A nanobody against the GAT domain of Target of Myb protein 1

The starting design is a 124-residue nanobody that sits against a mostly helical face of the GAT domain of Target of Myb protein 1 from Dictyostelium discoideum, using its framework as well as its CDR loops. All structures and binding effects here are computed, with nothing measured experimentally.

Target sequence: SSSQPIKNQEISSIKGSTSVFNEMISFLNVEDEDPQENDLIKELFETCKQSQIRVKEMIESGSTNERDLNVLLKLNDEINNALNDHEACIK

Starting nanobody: EVQLVESGGGVVQPGGSLRLSCAASGFTDDKRDDYWYRQAAGIERELIASIYEKGNTLYADSVKGRFTISRDNSENTMYLQMNSLRAEDTGLYYCVKPGPEENDDDEGILILHWGQGTLVTVSS

Modelled complex:
């Protein structure tokens, strides 16, 4: 994929979808629900996986300012943590 | 077995200088971005300096002109030269390096490795 300049709107969108994913996971009652059968959680998972790739691309591009880089590094950790939390629910 | 070990912290008077080192081992890919963070008591960690694969650098406004990040690729070592130190520079300083994971799924994932930190105290 081609490199793109980093936009505040894109970062904000990724933060939002990751936050929603984390919230849905945190309210999940794993004894009563299978997250792999929940269509909304599945959609949020796929969005989160795409966000993971995109954030890595933005970090590695070398075309960001210091403030955006700090945000992206934190967001990268938040995305990884959300995906790990989801993995733990499946097990 | 990725390992990052910071050193060079200590007690220094305002206006003084320190040079921090970060020795990296277990990394098979030697030319990624490298970062320094710091953390004062009761405050979130702050990104203060970055050096990219091509050698270009970024600095937080709070340290710009006083701190210099550098790298010695032959020794797998990153440095932070800190000059004109102030009381507000007191804190734990961490090196952070993206690196390989020892599992099969690392190619699409960015994992940040953190050292344990080295303490810098600026006091008269």
């Amino acid at each position: 994929s081609s490199s793109q300049p980093i936009k505040n709107q894109e970062i904000s969108s990724i933060k939002g979808s990751t936050s929603v994913f984390n919230e849905m996971i945190s309210f999940l009652n794993v004894e009563d629900e299978d997250p792999q059968e929940n269509d909304l959680i599945k959609e949020l998972f796929e969005t989160c996986k795409q966000s993971q790739i995109r954030v890595k691309e933005m970090i590695e591009s070398g075309s960001t300012n210091e403030r955006d880089l700090n945000v992206l590094l934190k967001l990268n950790d938040e995305i990884n943590n959300a995906l790990n939390d989801h993995e733990a629910c499946i097990k | 077995e990725v390992q990052l070990v910071e050193s060079g912290g200590g007690v220094v008077q305002p206006g003084g200088s320190l040079r921090l080192s970060c020795a990296a081992s277990g990394f098979t890919d030697d030319k990624r971005d490298d970062y320094w963070y710091r953390q004062a008591a009761g405050i979130e960690r702050e990104l203060i300096a970055s050096i990219y694969e091509k050698g270009n650098t970024l600095y937080a406004d709070s340290v710009k002109g006083r701190f210099t990040i550098s790298r010695d690729n032959s020794e797998n070592t990153m440095y932070l030269q800190m000059n004109s130190l102030r009381a507000e520079d007191t804190g734990l300083y961490y090196c952070v390096k993206p690196g390989p994971e020892e599992n099969d799924d690392d190619e699409g994932i960015l994992i940040l490795h953190w050292g344990q930190g080295t303490l810098v105290t600026v006091s008269s």

Numbering runs sequentially along each chain and follows no antibody scheme. The nanobody's Tyr35, Tyr37, Leu47 and Leu112 gather around a hydrophobic patch formed by target Leu69 and Leu73. Beside it, Tyr37 hydrogen-bonds to target Asn70, and framework Glu44 forms a salt bridge with target Lys74. In CDR2, Tyr52 rests on target Gly62 and Leu58 on target Asn65 and Glu66. In CDR3, Ile109 meets target Gln52, while Leu110 lies against target Lys56, Ile59 and Asn76 and makes backbone hydrogen bonds to Asn76 and Asn80.

Each variant carries mutations in the nanobody and is compared with the baseline, the best design so far.

Ser50→Ile ranks far lower than the starting design. The CDR2 serine only grazes target Leu69, and with isoleucine there is no reliable model of the complex. A branched side chain may be too bulky here, though the uncertain pose cannot confirm that.

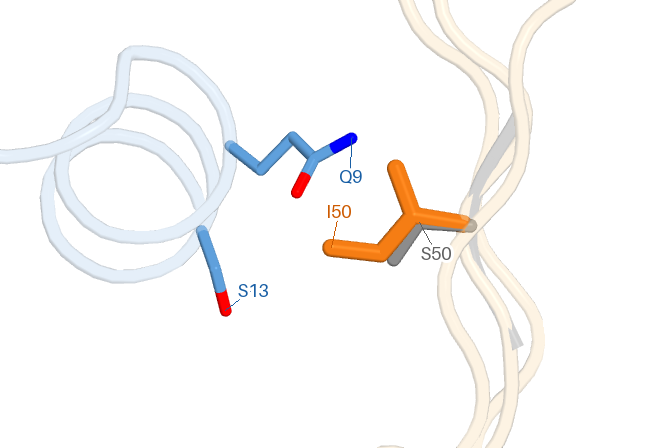
Ser50→Ile, with the old binder laid onto the new pose, showing the old side chain in gray, the new one in orange and target Gln9 and Ser13 in blue. These views use one predicted model apiece and draw its polar contacts as dashes; only those that persist from model to model count as bonds in the text.

Tyr35→Met is predicted to weaken binding. The CDR1 tyrosine covers target Leu69 and Leu73, whereas the methionine variant has no well-defined placement. Presumably a flexible chain substitutes poorly for a broad, rigid ring over these leucines, and Tyr35 stays.

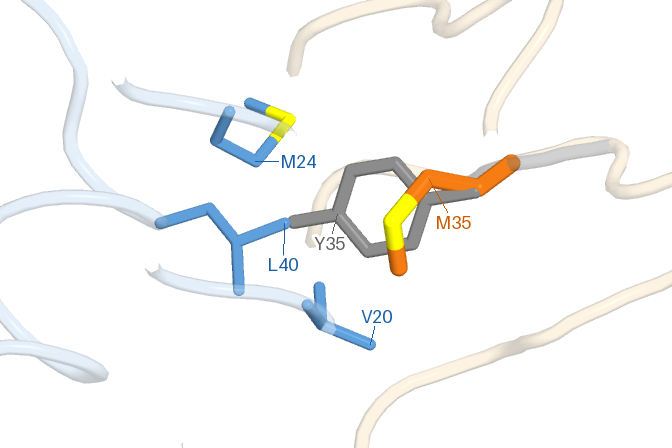
Tyr35→Met, with the old binder superposed on the new pose and target Val20, Met24 and Leu40 drawn.

Tyr52→Ile gives a large predicted loss and is dropped. Tyrosine lies against target Gly62, and with isoleucine the docking becomes uncertain. Glycine leaves its backbone exposed, offering a surface that may suit a flat ring better than an aliphatic group.

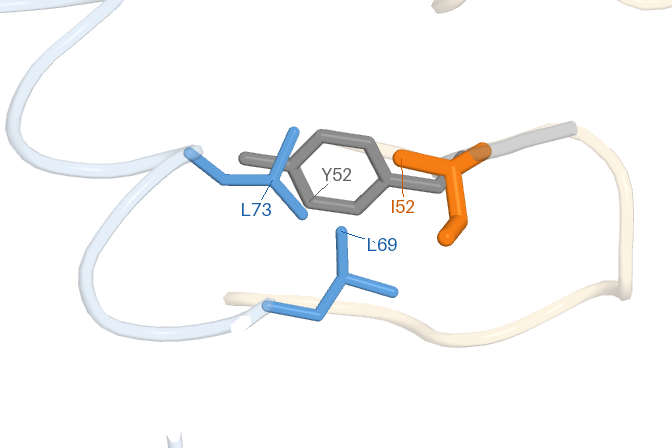
Tyr52→Ile, with the old binder overlaid on the new pose and target Leu69 and Leu73 drawn.

With Ile109→Lys, the modelled interaction gets stronger. Lysine keeps the contact that isoleucine makes with target Gln52 and also reaches target Asn80. A side chain with a polar tip plausibly suits these amide neighbours better than a purely hydrophobic one. Lys109 joins the baseline.

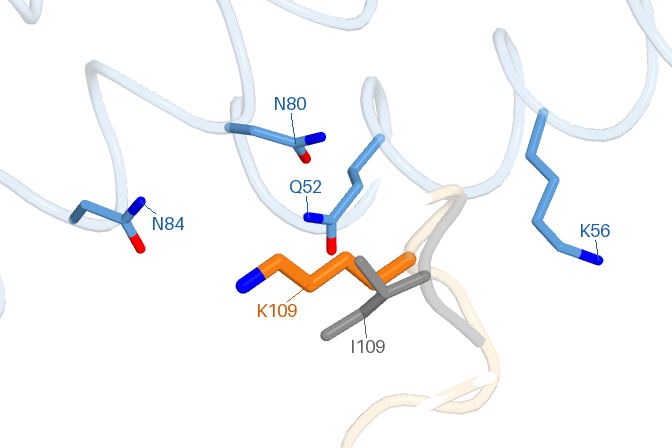
Ile109→Lys with target Gln52, Lys56, Asn80 and Asn84.

Asp33→Tyr leaves the ranking about the same. Aspartate has only a glancing contact with target Glu60, while tyrosine leans on that residue and hydrogen-bonds to its backbone. Nanobody Arg32 also gains a salt bridge to the same glutamate. These additions look favorable but bring no clear predicted benefit, so Asp33 remains.

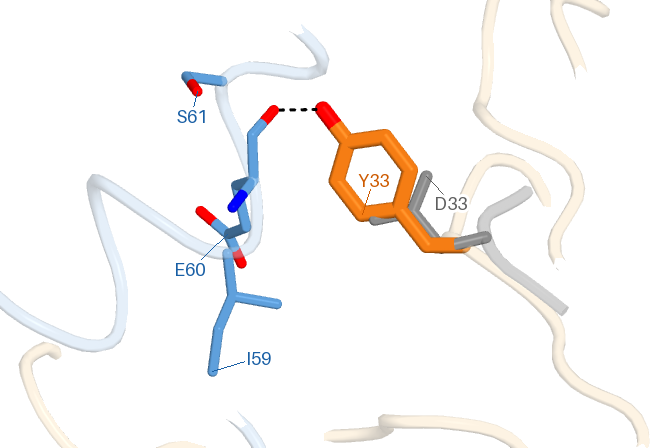
Asp33→Tyr with target Ile59, Glu60 and Ser61.

Leu58→His is predicted to bind about as well as the baseline. Leucine touches target Asn65; histidine instead meets target Ser63 and Glu66 and hydrogen-bonds to the Thr64 backbone. Nanobody Tyr37 gains a hydrogen bond to target Asn70, and nanobody Ala49 and Ser50 gain backbone bonds to target Glu66. Such bonds replace bonds to water, which may explain the even result. The mutation is not kept.

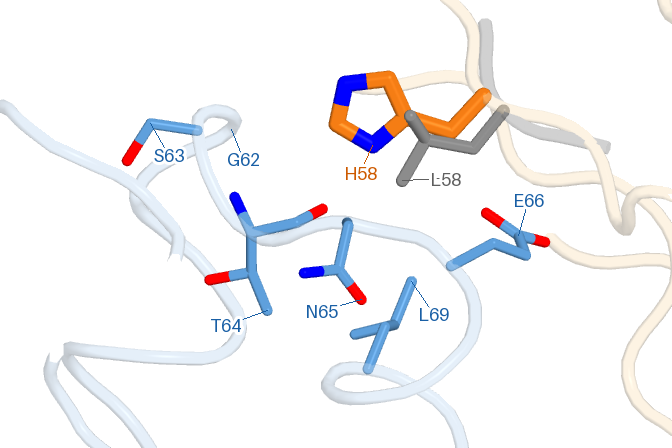
Leu58→His with target Gly62 through Glu66 and Leu69.

Tyr52→Phe + Leu58→Lys ranks slightly higher. Phenylalanine preserves the ring contact with target Gly62 and adds target Leu69. Lysine trades leucine's contact with target Asn65 for one with Thr64 and hydrogen-bonds to the target backbone at Gly62, Ser63 and Thr64, a natural use for an amine near a loop. Elsewhere, nanobody Arg32 pairs with target Glu60, Tyr37 bonds to target Asn70, and the Ala49 backbone bonds to target Glu66. Both mutations are carried forward, and neither can be credited alone.

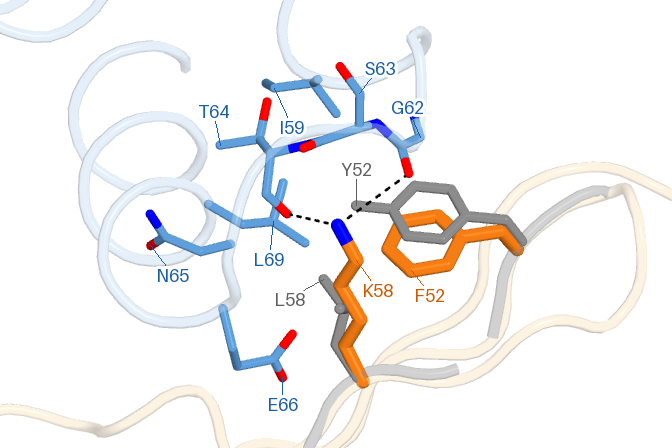
Tyr52→Phe + Leu58→Lys with target Ile59, Gly62 through Glu66, and Leu69.

Lys109→Thr makes little difference to predicted binding. The lysine's contact with target Gln52 gives way to a backbone hydrogen bond to target Lys56, which also forms a salt bridge with nanobody Asp104. Nanobody Tyr35 picks up target Leu69, but Asp33 comes near the like charge of target Glu60. A positive charge at position 109 thus seems dispensable, although the baseline keeps lysine.

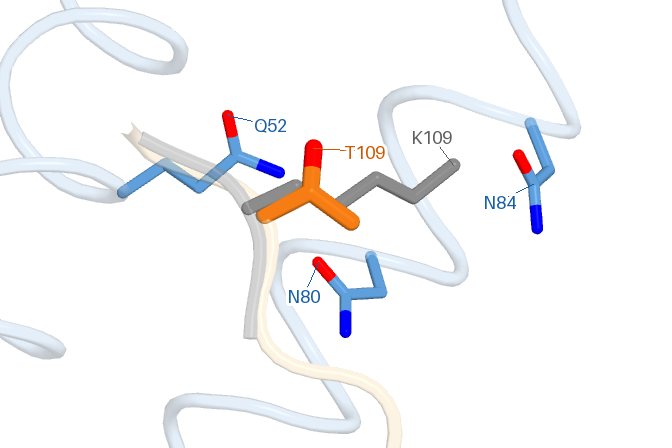
Lys109→Thr with target Gln52, Asn80 and Asn84.

Ser50→Tyr + Leu112→His is predicted to bind far worse. In the baseline, Ser50 hydrogen-bonds to target Glu66 and Leu112 sits against target Leu73; the variant cannot be placed with confidence. Crowding at position 50 would fit the earlier isoleucine result, and a polar histidine could be a poor partner for the target leucine. Either or both may be responsible, and neither is kept.

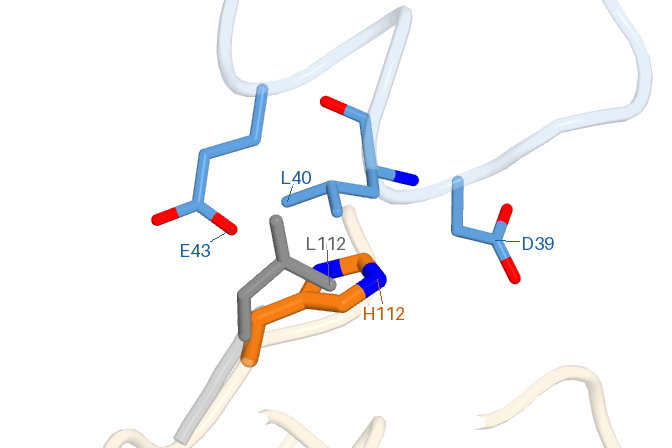
Leu112→His, with the old binder superposed on the new pose and target Asp39, Leu40 and Glu43 drawn.

Pro98→Ala ranks about level with the baseline. Neither residue at this CDR3 position makes a persistent contact with the target. Nanobody Arg32 loses its salt bridge to target Glu60, and nanobody Asp33 comes close to that acid, with no clear net effect. The baseline is unchanged.

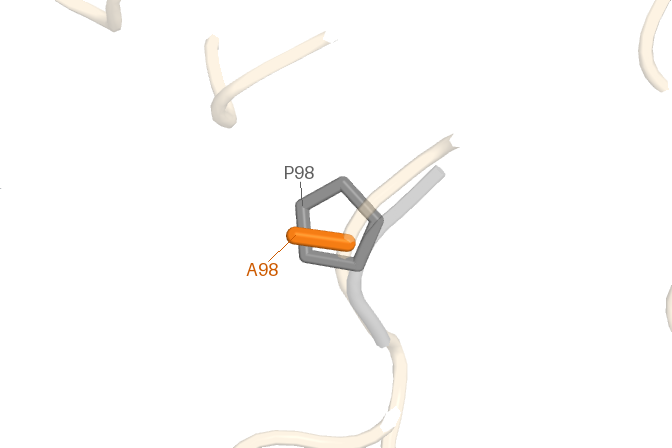
Pro98→Ala, with no target residue near enough to draw.

With Asp29→Phe + Asn103→Asp, the modelled interaction is essentially as strong as before. Neither position holds a steady contact with the target, before or after. Nanobody Asp104 gains a salt bridge to target Lys56, while Glu101 approaches the like-charged target Glu60 and Leu112 loses touch with target Leu73. These shifts may offset one another, and the pair is left out.

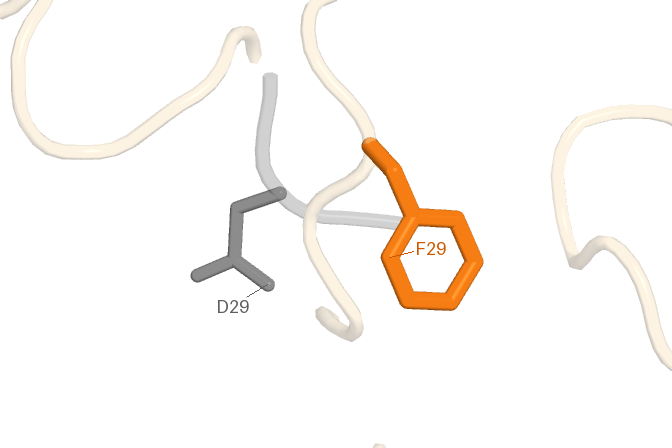
Asp29→Phe, with the old binder overlaid on the new pose and no target residue close enough to show.

Glu107→Pro + Gly108→Asn brings a slight predicted gain. Position 107 only brushes target Lys56 with either side chain. Gly108 skims target Gln52, Ile53 and Lys56, whereas asparagine settles against Gln52 and Ile53. Nanobody Asp106 gains a hydrogen bond to target Gln52 as Lys109 lets go of it. Adding proline and removing glycine could both stiffen CDR3, and asparagine supplies more surface, but their contributions cannot be separated. Both enter the baseline.

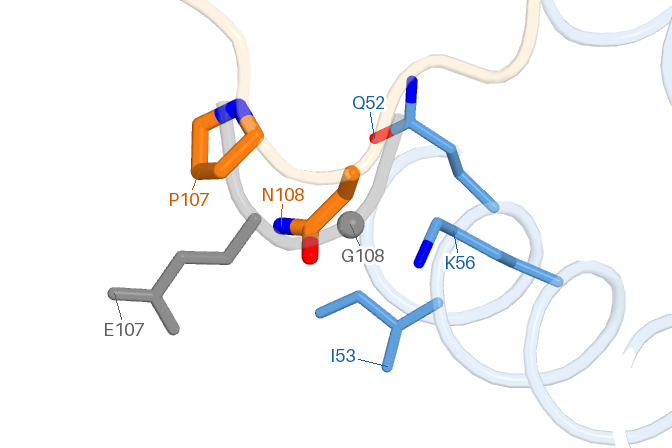
Glu107→Pro + Gly108→Asn with target Gln52, Ile53 and Lys56.

Lys54→Ser + Asn56→Gly has no clear effect on the ranking and is not adopted. Nanobody position 54 has no lasting target contact in either form. Glycine gives up the hydrogen bond from Asn56 to the backbone of target Gly62, and nanobody Asp33 moves near target Glu60. That CDR2 hydrogen bond appears to be expendable.

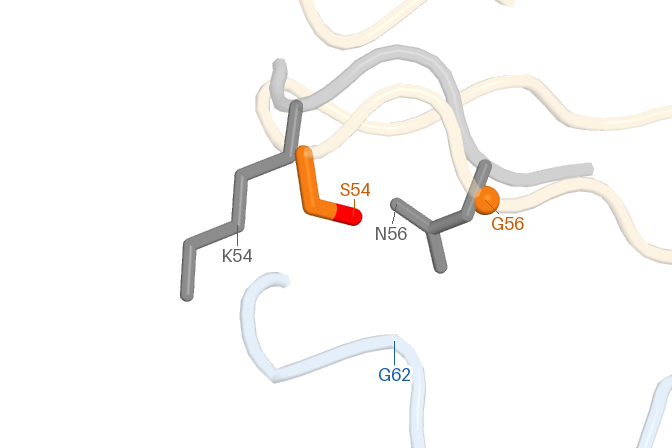
Lys54→Ser + Asn56→Gly with target Gly62.

Pro98→Ala, made on the current baseline, is predicted to strengthen binding and is carried forward. The contacts do not explain why: position 98 still has no steady partner on the target, nanobody Asp106 loses its bond to target Gln52, and Asp33 draws near target Glu60. This baseline differs from the one in the earlier, neutral test only by Pro107 and Asn108, so alanine may help the altered loop find a suitable shape.

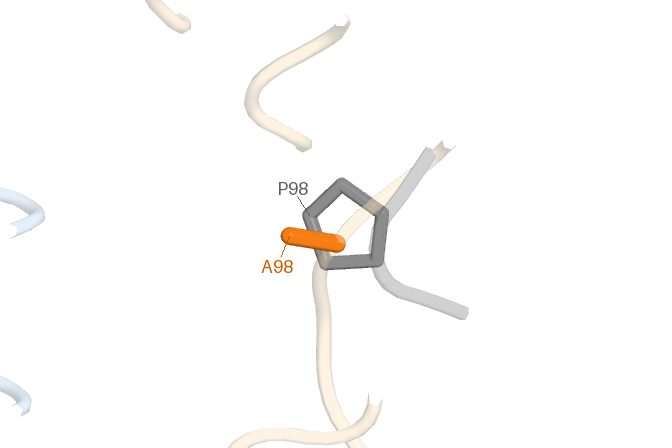
Pro98→Ala in close-up, with no target residue within drawing distance.

Phe52→Met makes the modelled interaction much weaker. Phenylalanine spans target Gly62 and Leu69, and replacing it leaves no trustworthy pose. Together with the isoleucine result, this suggests that the site needs an aromatic ring and that hydrophobicity alone is insufficient. Phe52 stays.

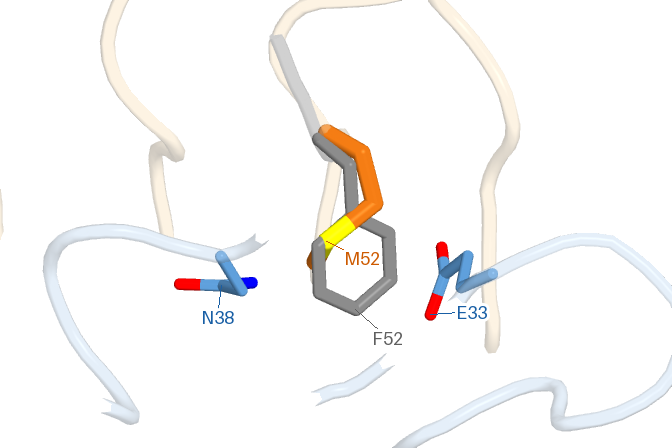
Phe52→Met, with the old binder laid onto the new pose and target Glu33 and Asn38 drawn.

Leu110→Tyr is roughly neutral for predicted binding. Tyrosine retains leucine's contacts with target Lys56, Ile59 and Asn76 and the backbone bonds to Asn76 and Asn80, and it extends to target Leu73. Nanobody Lys58 gains a bond to the target Gly62 backbone and, with nanobody Ala60, touches target Glu66. In exchange, Tyr37 comes off target Leu73, and nanobody Ala49 and Ser50 lose their backbone bonds to target Glu66. The larger side chain seems to fit without advantage, so leucine is retained.

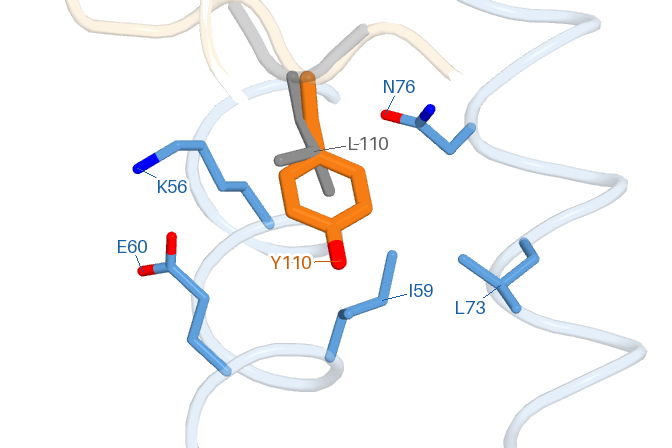
Leu110→Tyr with target Lys56, Ile59, Glu60, Leu73 and Asn76.

Lys58→Leu, which restores the starting residue, ranks about the same. Lysine lies along target Ser63 and Thr64, while leucine turns to target Glu66. Nanobody Leu47 gains target Leu73, Tyr37 loses both that leucine and its bond to target Asn70, and Asp33 moves away from target Glu60. Lys58 stays, though it appears to offer little over leucine here.

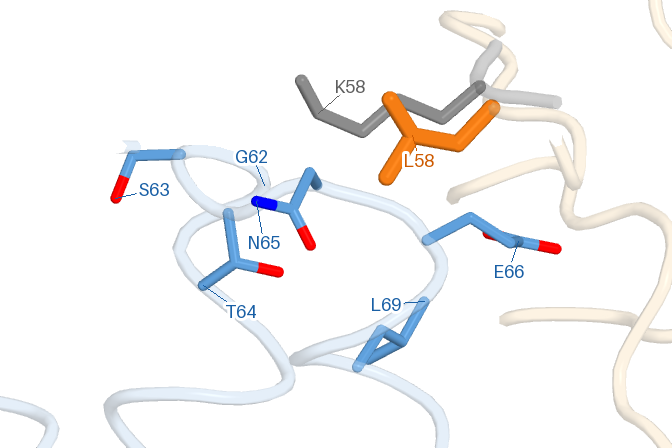
Lys58→Leu with target Gly62 through Glu66 and Leu69.

Phe52→Tyr, also a return to the starting residue, yields neither a clear predicted gain nor a loss. The ring stays on target Gly62 but leaves target Leu69, which nanobody Tyr35 picks up. Nanobody Lys58 and Ala60 gain contacts with target Gly62 and Glu66 respectively, and nanobody Ala49 loses its backbone bond to that glutamate. The hydroxyl seems to matter much less than the ring, and the baseline keeps Phe52.

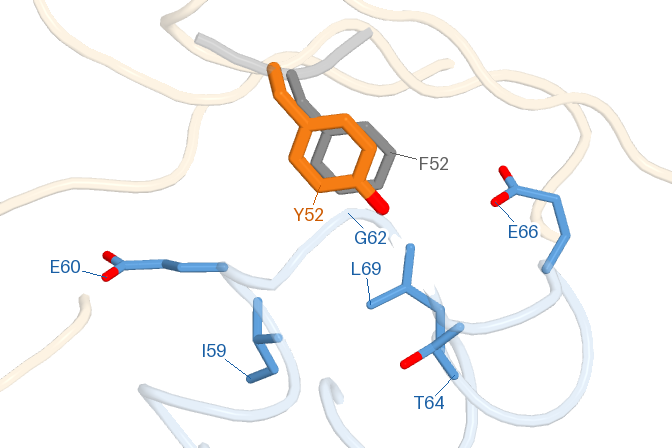
Phe52→Tyr with target Ile59, Glu60, Gly62, Thr64, Glu66 and Leu69.

The best design overall carries Tyr52→Phe + Leu58→Lys + Pro98→Ala + Glu107→Pro + Gly108→Asn + Ile109→Lys. It ranks far higher than the start, and its interface is predicted with confidence.

Final nanobody: EVQLVESGGGVVQPGGSLRLSCAASGFTDDKRDDYWYRQAAGIERELIASIFEKGNTKYADSVKGRFTISRDNSENTMYLQMNSLRAEDTGLYYCVKAGPEENDDDPNKLILHWGQGTLVTVSS

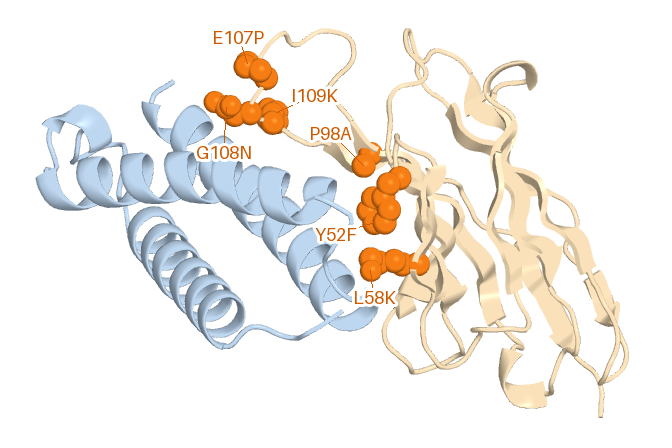
The whole final complex, with the target in pale blue, the nanobody in pale orange and the side chains that differ from the start as orange spheres.

Against this target, the predictions favor a binder that covers target Leu69 and Leu73 with aromatic and aliphatic side chains, here Tyr35, Tyr37, Leu47, Phe52 and Leu112. Polar links surround that patch, running from Ser50 to target Glu66, Tyr37 to target Asn70, Glu44 to target Lys74 and Asp106 to target Lys49. The clearest preferences in the nanobody are for a ring at position 52, either phenylalanine or tyrosine, for tyrosine over methionine at 35, and for a small serine at 50. Position 110 accepts leucine or tyrosine with its backbone bonded to target Asn76 and Asn80, and position 58 tolerates leucine, histidine or lysine.

The clearest predicted gains come in CDR3, from a polar residue at 109, where lysine and threonine perform alike, and from alanine at 98 once Pro107 and Asn108 are present. The predictions argue against bulk at position 50 and against replacing the rings at 35 and 52 with non-aromatic side chains. They also give little reason to pursue extra hydrogen bonds or salt bridges around target Glu60 and the adjoining loop for their own sake, since these come and go with little change in rank.